An arginine on a loop stands out at this site on a lytic transglycosylase domain-containing protein from Rubrobacter, offering a positive charge, hydrogen bond donors and a long stem to lean against. The design facing it is a 77-residue minibinder.

Target sequence: MSRKDFLKLGAAGVAGAILFAGAGRALARPRGSSLMEEFRAAARQYNVPVELLMAMGWVNTRWEMPPPHVSEYEPGNLHGTGIYGIMALVQNPSADTLGEASRLTGIPEETLKRDRAANIMGGAALLARARAAKHTPEPTPQARALSAVEGGPAYDAIAGVGGGELYRQQVADALRSGVSATTLAGERLTLPSQAGVL

Starting binder: MRRPWDDIEWDEEEEEAMQHEGPPIVRLMLMFRRQGPLLDPDDPDTKWKREFFRKHGESIKRDVEQFLEEVRRKRRQ

Modelled complex:
């Protein structure tokens, strides 16, 4: 029996599990790296409403994390592509919120495109920067989420130049009604209705 | 370099719609709809797009229709 081989496997397993937490599953015991925890972590890191991040993620991709290849720009009439991940980080001729998110977070652009937790961090960083630029008065968390929805700079920063009024309305609707859904990967999330809290 | 869909003519309404601000998922789904007949069925990205559409297509259909109606409304004004 080789105790050294057993110990090497155990150590690599623990470290590997921790390193993969942001990729979709939490540690080997996945109690904190679910999609919900990734939203919460980003919201805490950047002091933004978790409900707004969840509503945006729902409207953007139905809480799915598209592989980067399905979003890559393709020649012809696809200049609207280059929209990456659950937070819809944009890099195309019209906008570069992906690059902006990379500068704000220190996370490389390729990681923001591929890693769901990183993508959410990028979205949260953009939202926080936009709110700071406006210097919003101290409201309740719910009031801040709805204020951002009503055309706040955070929306424009996250949606890039392509979001517009309809996108803002859709995010507001998701916040008001709430959302419960299960992703393709089997993760179940609930965004509680915000209308009852306001 | 040249892909089969490079020669496909977009519907004039859809081409005009892509020039307007719109929700990110709507823009991606309009692109997927145009590419669909031409996609390699063995490509892993094709598989993901199919599963995504199968699961979420009905919930997104309203968003696409709302967007196209908004573009039509702006054109009439």
């Amino acid at each position: 029996m080789s105790r050294k081989d057993f110990l090497k496997l155990g150590a690599a397993g623990v470290a590997g599990a921790i390193l993969f937490a942001g990729a979709g599953r939490a540690l080997a015991r996945p109690r904190g790296s679910s999609l919900m925890e990734e939203f919460r972590a980003a919201a805490r890191q950047y002091n933004v409403p978790v409900e707004l991040l969840m509503a945006m993620g729902w409207v953007n991709t139905r809480w799915e994390m598209p592989p980067p290849h399905v979003s890559e720009y393709e020649p012809g009439n696809l200049h609207g592509t280059g929209i990456y991940g659950i937070m819809a980080l944009v890099q195309n001729p019209s906008a570069d919120t992906l690059g902006e998110a990379s500068r704000l977070t220190g996370i490389p652009e390729e990681t923001l495109k591929r890693d769901r937790a990183a993508n959410i961090m990028g979205g949260a960083a953009l939202l926080a920067r936009a709110r700071a630029a406006k210097h919003t008065p101290e409201p309740t968390p719910q009031a801040r989420a709805l204020s951002a929805v009503e055309g706040g700079p955070a929306y424009d920063a996250i949606a890039g130049v392509g979001g517009g009024e309809l996108y803002r309305q859709q995010v507001a609707d998701a916040l008001r009604s709430g959302v419960s859904a299960t992703t393709l990967a089997g993760e179940r999330l609930t965004l509680p209705s915000q209308a009852g809290v306001l | 370099m040249r892909r089969p869909w490079d020669d496909i003519e977009w519907d004039e309404e859809e081409e005009e719609a892509m020039q307007h601000e719109g929700p990110p998922i709507v823009r991606l789904m309009l692109m997927f709809r145009r590419q669909g007949p031409l996609l390699d069925p063995d490509d892993p990205d094709t598989k993901w797009k199919r599963e995504f559409f199968r699961k979420h297509g009905e919930s997104i259909k309203r968003d696409v229709e709302q967007f196209l109606e908004e573009v039509r409304r702006k054109r009439r004004q």

All structures and binding effects here are computational predictions, with no experimental measurement behind them. Each mutant is built from and compared with the template, the best design so far. Mutations are always in the binder, and the residues it contacts belong to the target.

## Position 25

Q: Does Ile25 to Leu leave binding intact?

A: Yes, predicted binding is essentially untouched. In the binder's second helix, Ile25 rests against the target's Asn60 and Thr61. Leucine keeps Asn60 and trades Thr61 for Arg62 as the binder resettles. Either hydrophobic shape seems to fit, and the template stays.

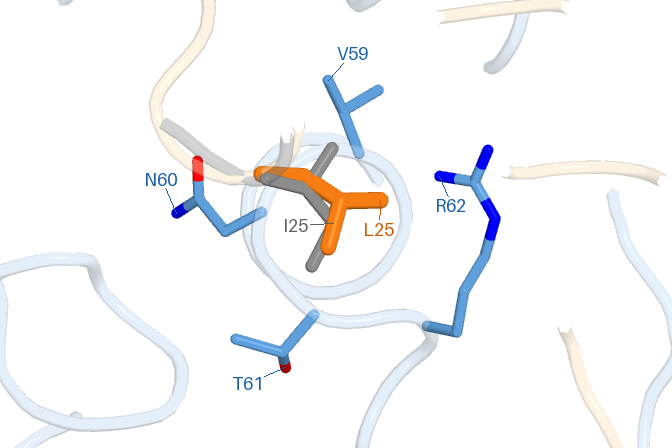
Ile25 to Leu beside the target's Asn60, Thr61 and Arg62, with the old side chain gray, the new one orange and target residues blue. Throughout, dashed lines are the polar contacts of just the one model drawn; the discussion ignores those that don't recur across predictions.

## Position 55

Q: How would Lys55 to Leu change the binder's engagement with the target?

A: Modelled engagement is unchanged. Lys55, in the third helix, hydrogen bonds to the backbone of the target's Thr182 and touches Thr183 and Leu184. Leucine keeps only Leu184, suggesting that the hydrogen bond is dispensable. Lysine remains.

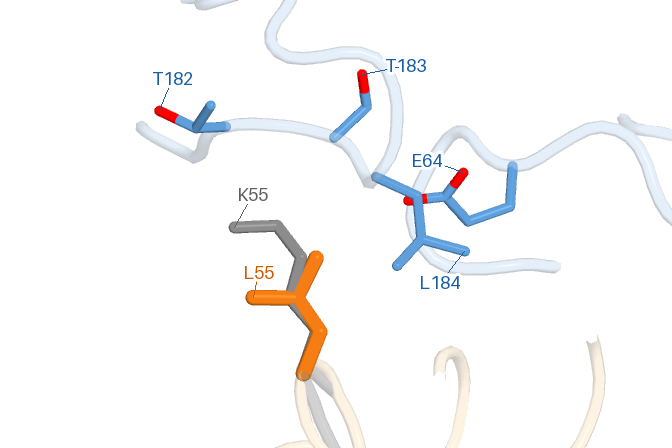
Lys55 to Leu near the target's Thr182, Thr183 and Leu184.

## Positions 27 and 33

Q: Imagine a binder that differs from the template only by Arg27 to Gln and Arg33 to Tyr. How would its affinity compare?

A: Its predicted affinity is higher, and it becomes the template. Neither arginine, both in the second helix, holds a lasting contact. Gln27 now lies against the target's Ile83, while Tyr33 finds no partner. The binder repositions, bringing its Met31 to the target's Val70 and its Asp45 to Pro67, while its Pro23 leaves Tyr167 and Gln170. An uncharged side chain may suit hydrophobic Ile83, but neither mutation is tested alone.

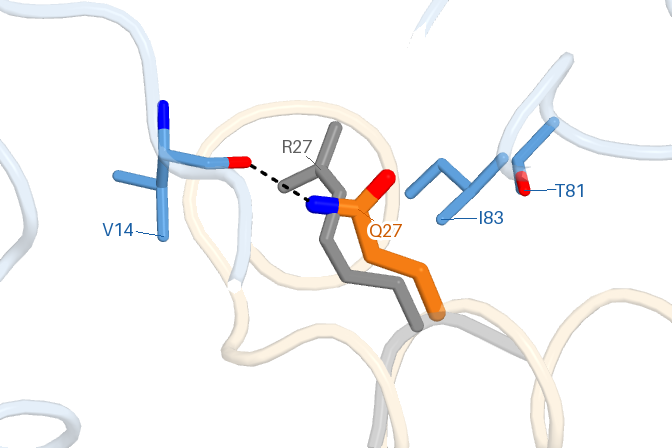
Arg27 to Gln near the target's Thr81 and Ile83.

## Positions 21, 50 and 51

Q: Do Glu21 to Arg, Arg50 to Phe and Glu51 to Arg weaken binding?

A: No, they are predicted to strengthen it, and all three carry forward. In the first helix, Glu21 has no stable partner in the template, whereas Arg21 forms a backbone-to-backbone hydrogen bond with the target's Gly163, which the binder's Pro23 now touches too. In the third helix, position 50 stays free of the target and position 51 keeps Leu184. A closer fit to the glycine loop may help, though the credit cannot be divided.

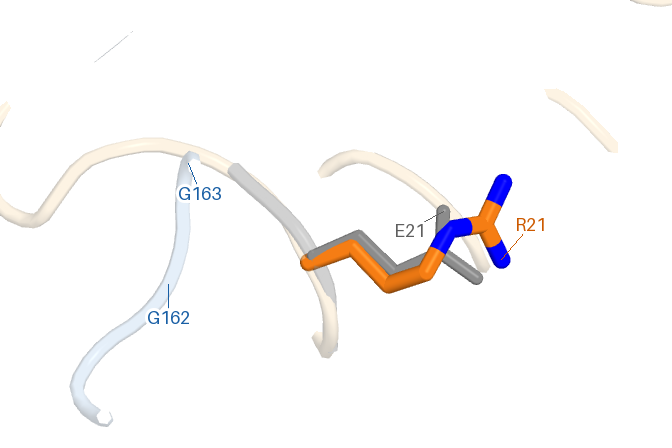
Glu21 to Arg beside the target's Gly162 and Gly163.

## Position 38

Q: Suppose someone swapped in Leu38 to Met. Would that be an upgrade for binding?

A: No, the prediction is more of a wash. Both side chains reach from the second helix to the target's Leu78, and the more flexible methionine apparently serves this hydrophobic contact equally well. Leucine stays.

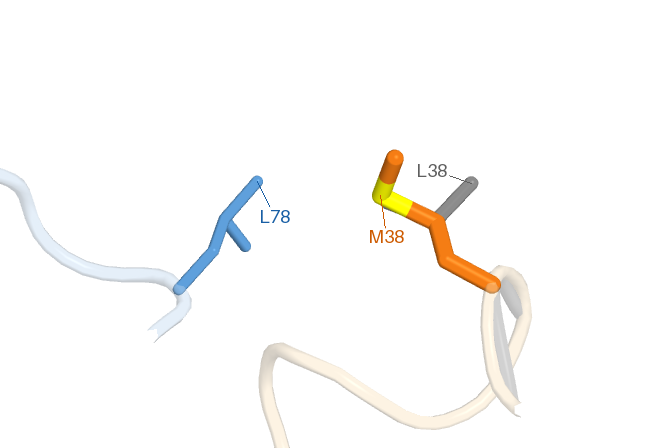
Leu38 to Met beside the target's Leu78.

## Positions 21 and 56

Q: Is binding lower or higher after Arg21 to Glu and His56 to Tyr?

A: Neither; computed binding is essentially the same, so the template stands. Glu21 keeps the bond to the target's Gly163, which uses backbone atoms and evidently needs no arginine. In the third helix, His56 leans on the target's Arg62. Tyrosine does too, and also hydrogen bonds to Glu64, yet the pair brings no net gain.

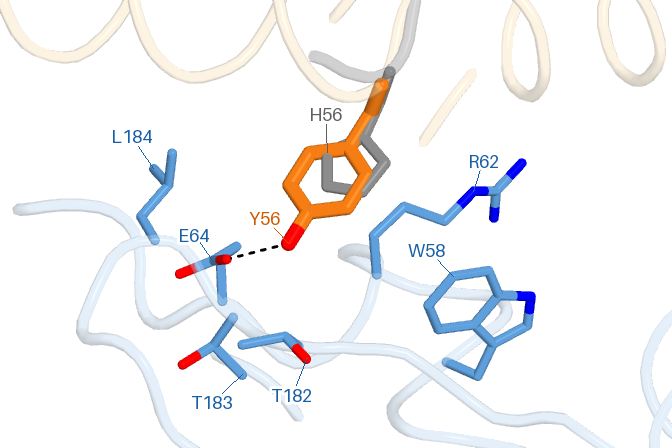
His56 to Tyr near the target's Trp58, Arg62 and Glu64.

## Position 47

Q: Does Lys47 to Gln leave binding intact?

A: Yes, it is essentially untouched in the model. Neither residue at this third-helix position engages the target, which probably explains why the lost charge goes unnoticed. Lysine is kept.

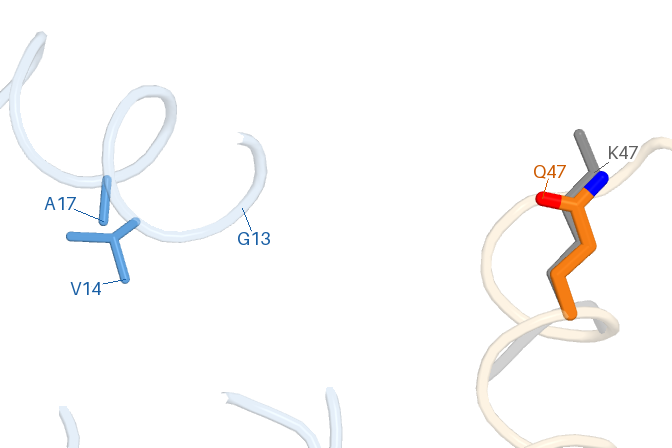
Lys47 to Gln with the target's Gly13, Val14 and Ala17.

## Positions 19, 24 and 60

Q: How would Gln19 to Tyr, Pro24 to Tyr and Ile60 to Glu change engagement?

A: They greatly weaken predicted engagement and are dropped. In the first helix, Gln19 grazes the target's Gly76 and Asn77, while Tyr19 meets Leu78. In the third, position 60 only brushes Arg62 with either side chain.

Pro24, early in the second helix, nestles among the target's Asn60, Ala88, Val161 and Tyr167. Tyrosine keeps only Ala88, reaching instead to Thr61 and hydrogen bonding with Ser71 and the Ile83 backbone. The binder also loses its hold on Gly163. The large ring may not fit proline's niche, although the other mutations could share the blame.

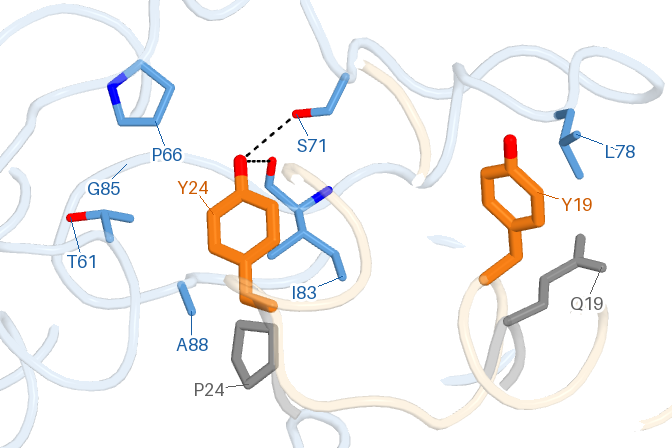
Pro24 to Tyr and Gln19 to Tyr among the target's Thr61, Ser71, Leu78, Ile83 and Ala88.

## Position 55 again

Q: Imagine a version differing only by Lys55 to Pro. How would its affinity compare?

A: Predicted affinity is far lower, so lysine stays. Proline loses the hydrogen bond to the target's Thr182 and hardly reaches Leu184. Leucine gave up that bond harmlessly, so the likelier cause is that proline, lacking a backbone amide hydrogen, disturbs the third helix.

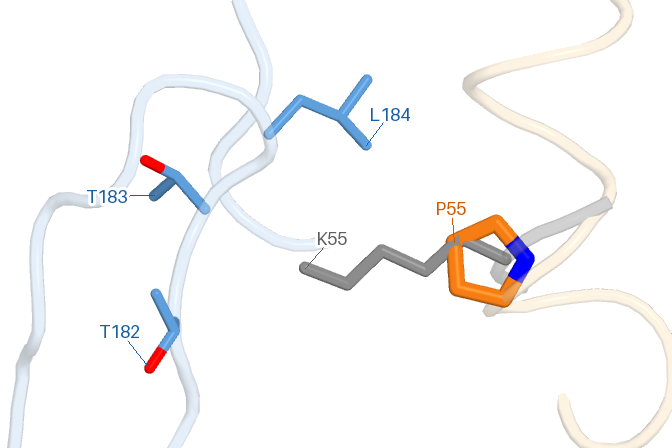
Lys55 to Pro near the target's Thr182, Thr183 and Leu184.

## Position 23

Q: Does Pro23 to Lys weaken binding?

A: Yes, severely, by prediction, and proline is retained. Pro23 sits in the loop before the second helix, against the target's Gly163. Lysine hydrogen bonds to Gln170 but brings its positive charge near Arg62, and the bond from the binder's Arg21 to Gly163 disappears. Repulsion and a floppier loop plausibly outweigh the new bond.

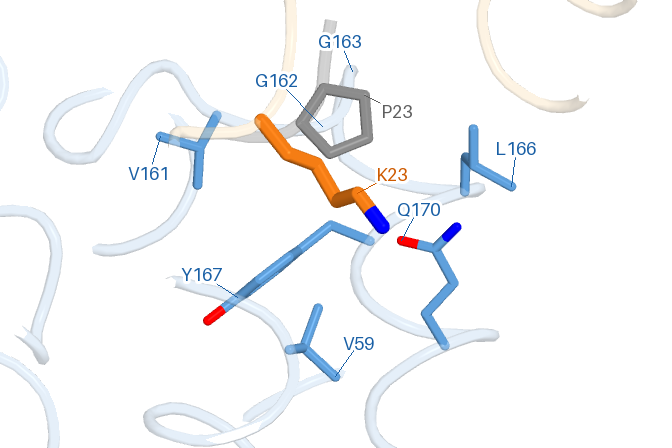
Pro23 to Lys near the target's Gly163, Leu166, Tyr167 and Gln170.

## Position 22

Q: Suppose someone swapped in Gly22 to Gln. Would that be an upgrade?

A: No, it is a large predicted downgrade, and glycine stays. Gly22, in the same loop, skims the target's Gly162 and Gly163. Glutamine finds no partner, and the binder's Pro23 leaves Gly163. Glycine may permit a backbone turn or close approach that a side chain obstructs.

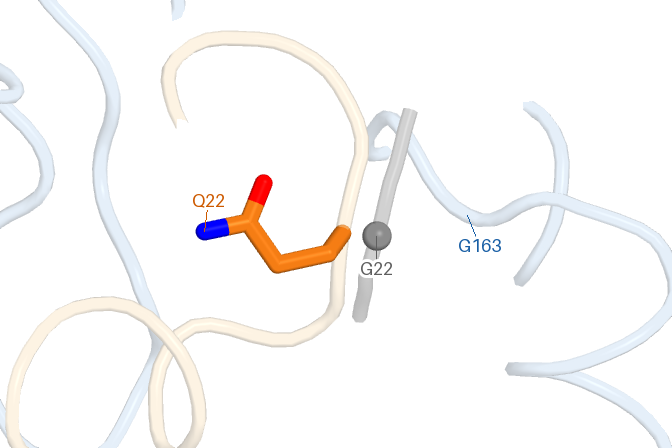
Gly22 to Gln near the target's Gly163.

## Position 3

Q: Is binding lower or higher after Arg3 to Trp?

A: Higher, as computed, and this mutant becomes the template. The binder's Arg3, in a loop near its N-terminus, forms a salt bridge with the target's Glu74 in the starting design but has no lasting contact in the outgoing template. Tryptophan has none either, so the contacts do not explain the gain.

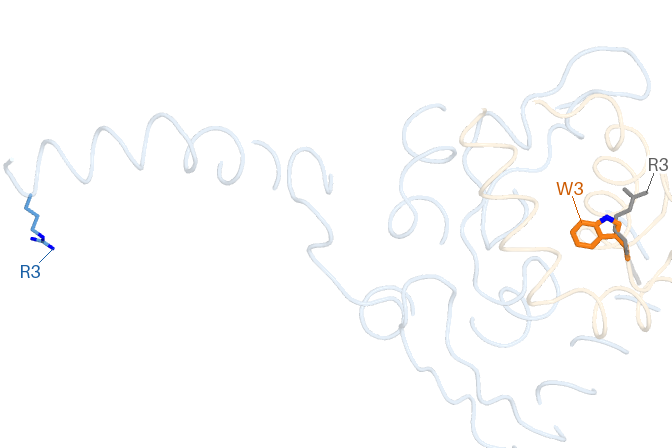
The binder's Arg3 to Trp, shown with the target's own Arg3.

## Positions 22, 35 and 63

Q: Do Gly22 to Asp, Gln35 to Phe and Asp63 to Ser leave binding intact?

A: No, they badly impair predicted binding, and none is kept. Asp22 reaches the target's Tyr167 and the Gly164 backbone, but the binder moves, releasing Gly163, and its Pro24 leaves Tyr167. In the second helix, Phe35 touches the target's Phe6, Leu78 and His79 but cannot make glutamine's hydrogen bond to the Leu78 backbone. In the third, Ser63 reduces a salt bridge with Arg62 to a hydrogen bond. Losing Gly22 is suspect, given the glutamine mutant, but all three may contribute.

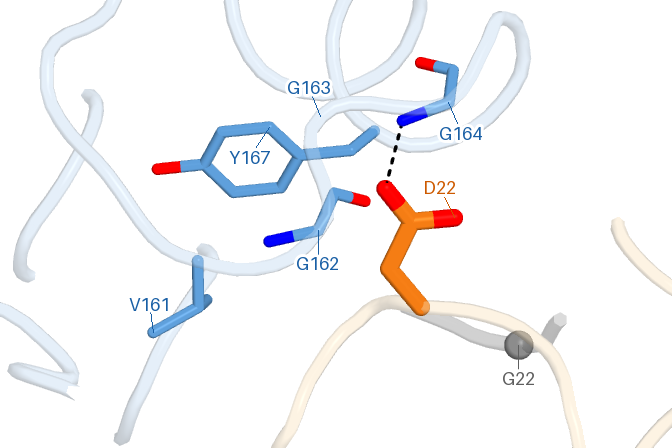
Gly22 to Asp near the target's Gly163, Gly164 and Tyr167.

## Positions 34 and 60

Q: How would Arg34 to Thr and Ile60 to Lys change engagement?

A: Modelled engagement is much weaker, so the template stands. Arg34, in the second helix, lies along the target's Asn77; the shorter threonine hydrogen bonds to His79 instead, and the binder sits differently. Lys60 loses isoleucine's faint contact with Arg62. Shortening one side chain or putting a positive charge near that arginine could be responsible.

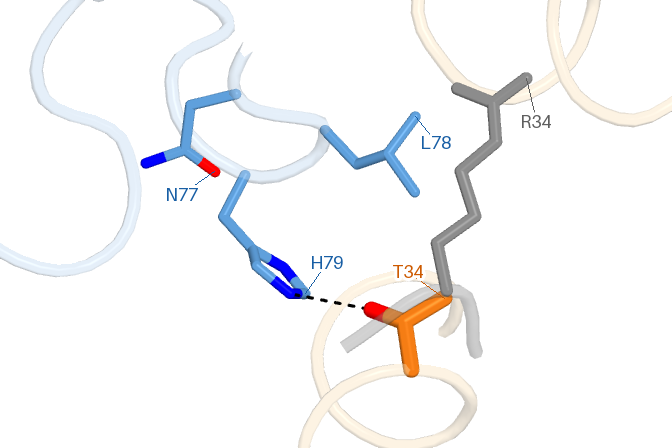
Arg34 to Thr near the target's Asn77, Leu78 and His79.

## Positions 19, 22 and 34

Q: Imagine a version differing only by Gln19 to Arg, Gly22 to Leu and Arg34 to Gln. How would its affinity compare?

A: Expected affinity is far lower, and all three are discarded. Gln19 hydrogen bonds to the target's Asn77 in this template, while Arg19 has no partner. Gln34 also leaves Asn77, only grazing His79. Leu22 just brushes Leu166, and the displaced binder lets go of Gly163. The result fits a need for Gly22, though it cannot separate that from the loss of Asn77.

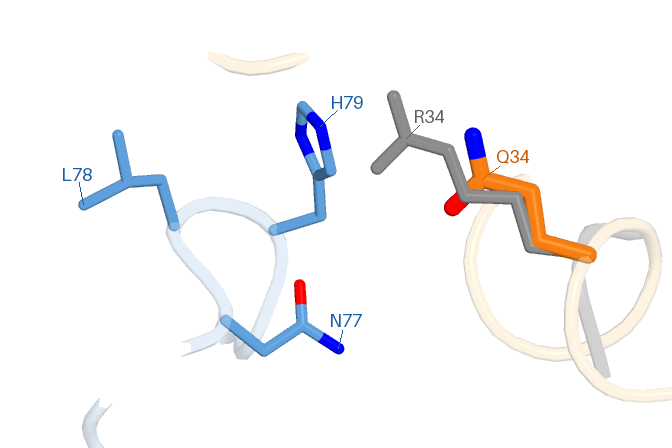
Arg34 to Gln near the target's Asn77, Leu78 and His79.

## Position 52

Q: Does Phe52 to Leu weaken binding?

A: No, predicted binding looks unaffected, and phenylalanine stays. From the third helix, Phe52 covers the target's Thr61 and Glu64, while leucine reaches only Glu64. The binder adjusts, losing its Gly163 contacts but gaining a backbone hydrogen bond between its Ile25 and the target's Asn60. An aromatic ring seems optional here.

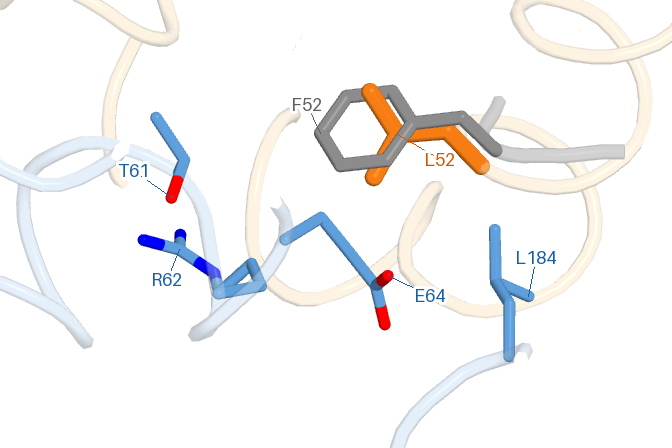
Phe52 to Leu near the target's Thr61, Arg62 and Glu64.

## Position 59

Q: Suppose someone swapped in Ser59 to Glu. Would that be an upgrade?

A: No, it is computed to be a wash, and serine remains. This third-helix position trades a hydrogen bond to the target's Arg62 for a salt bridge. The binder's Asp63 already pairs with that arginine, so a second acid may add little.

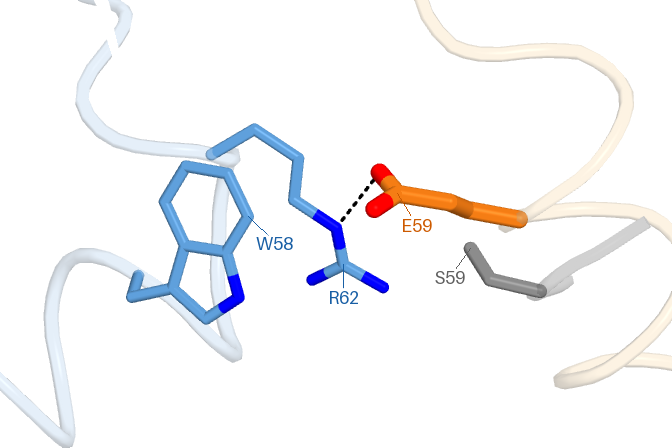
Ser59 to Glu beside the target's Trp58 and Arg62.

## Position 21

Q: Is binding lower or higher after Arg21 to Leu?

A: Neither; the prediction is essentially the same, and arginine stays. Leucine only skims the target's Gly162 and Gly163, the backbone hydrogen bond goes, and the binder's Pro23 leaves Gly163. Losing these contacts therefore seems insufficient to explain the large drops in other mutants.

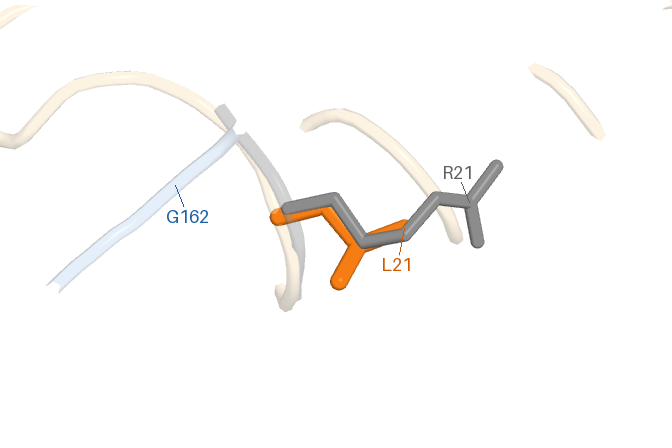
Arg21 to Leu near the target's Gly162.

## What this target wants

The best design is the template established by Arg3 to Trp, also carrying Glu21 to Arg, Arg27 to Gln, Arg33 to Tyr, Arg50 to Phe and Glu51 to Arg. It is predicted to bind far better than the start, with a confidently modelled interface.

Final binder: MRWPWDDIEWDEEEEEAMQHRGPPIVQLMLMFYRQGPLLDPDDPDTKWKFRFFRKHGESIKRDVEQFLEEVRRKRRQ

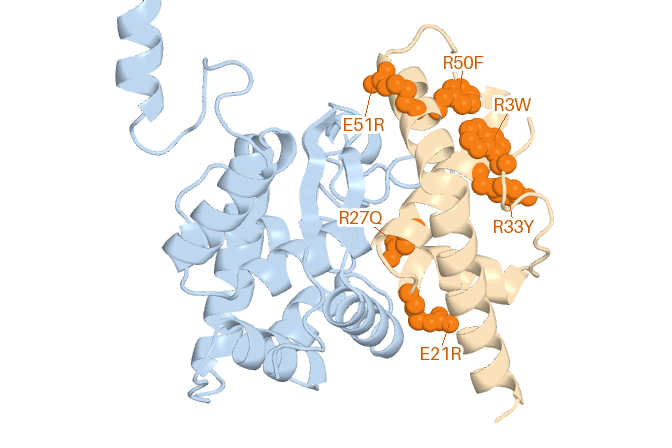
The final complex, with the target pale blue, the binder pale orange and side chains that differ from the start as orange spheres.

The predictions favor keeping the binder's Gly22 and Pro23 beside the target's glycine loop, and probably compact Pro24 against Ala88, Val161 and Tyr167. Around the target's Arg62, they favor polar or acidic partners, such as the binder's Ser59 and Asp63. The binder's Gln19, Arg34 and Gln35 hold the target's Asn77 and Leu78 and are best retained, though none is tested alone.

Hydrophobic side chains at binder positions 25, 38 and 52 carry further contacts and tolerate similar replacements. The binder's Met31 and Trp48 at the target's Val70, and its Gln66 and Phe67 at Leu166, contribute contacts but go untested. The predicted gains come with Trp3 and the grouped mutations that include Gln27, although several of those positions never engage the target.

The predictions argue against a side chain at binder position 22, proline at 55, and probably bulk at 24 or positive charge near the target's Arg62. Extra hydrogen bonds and salt bridges do not by themselves promise better predicted binding.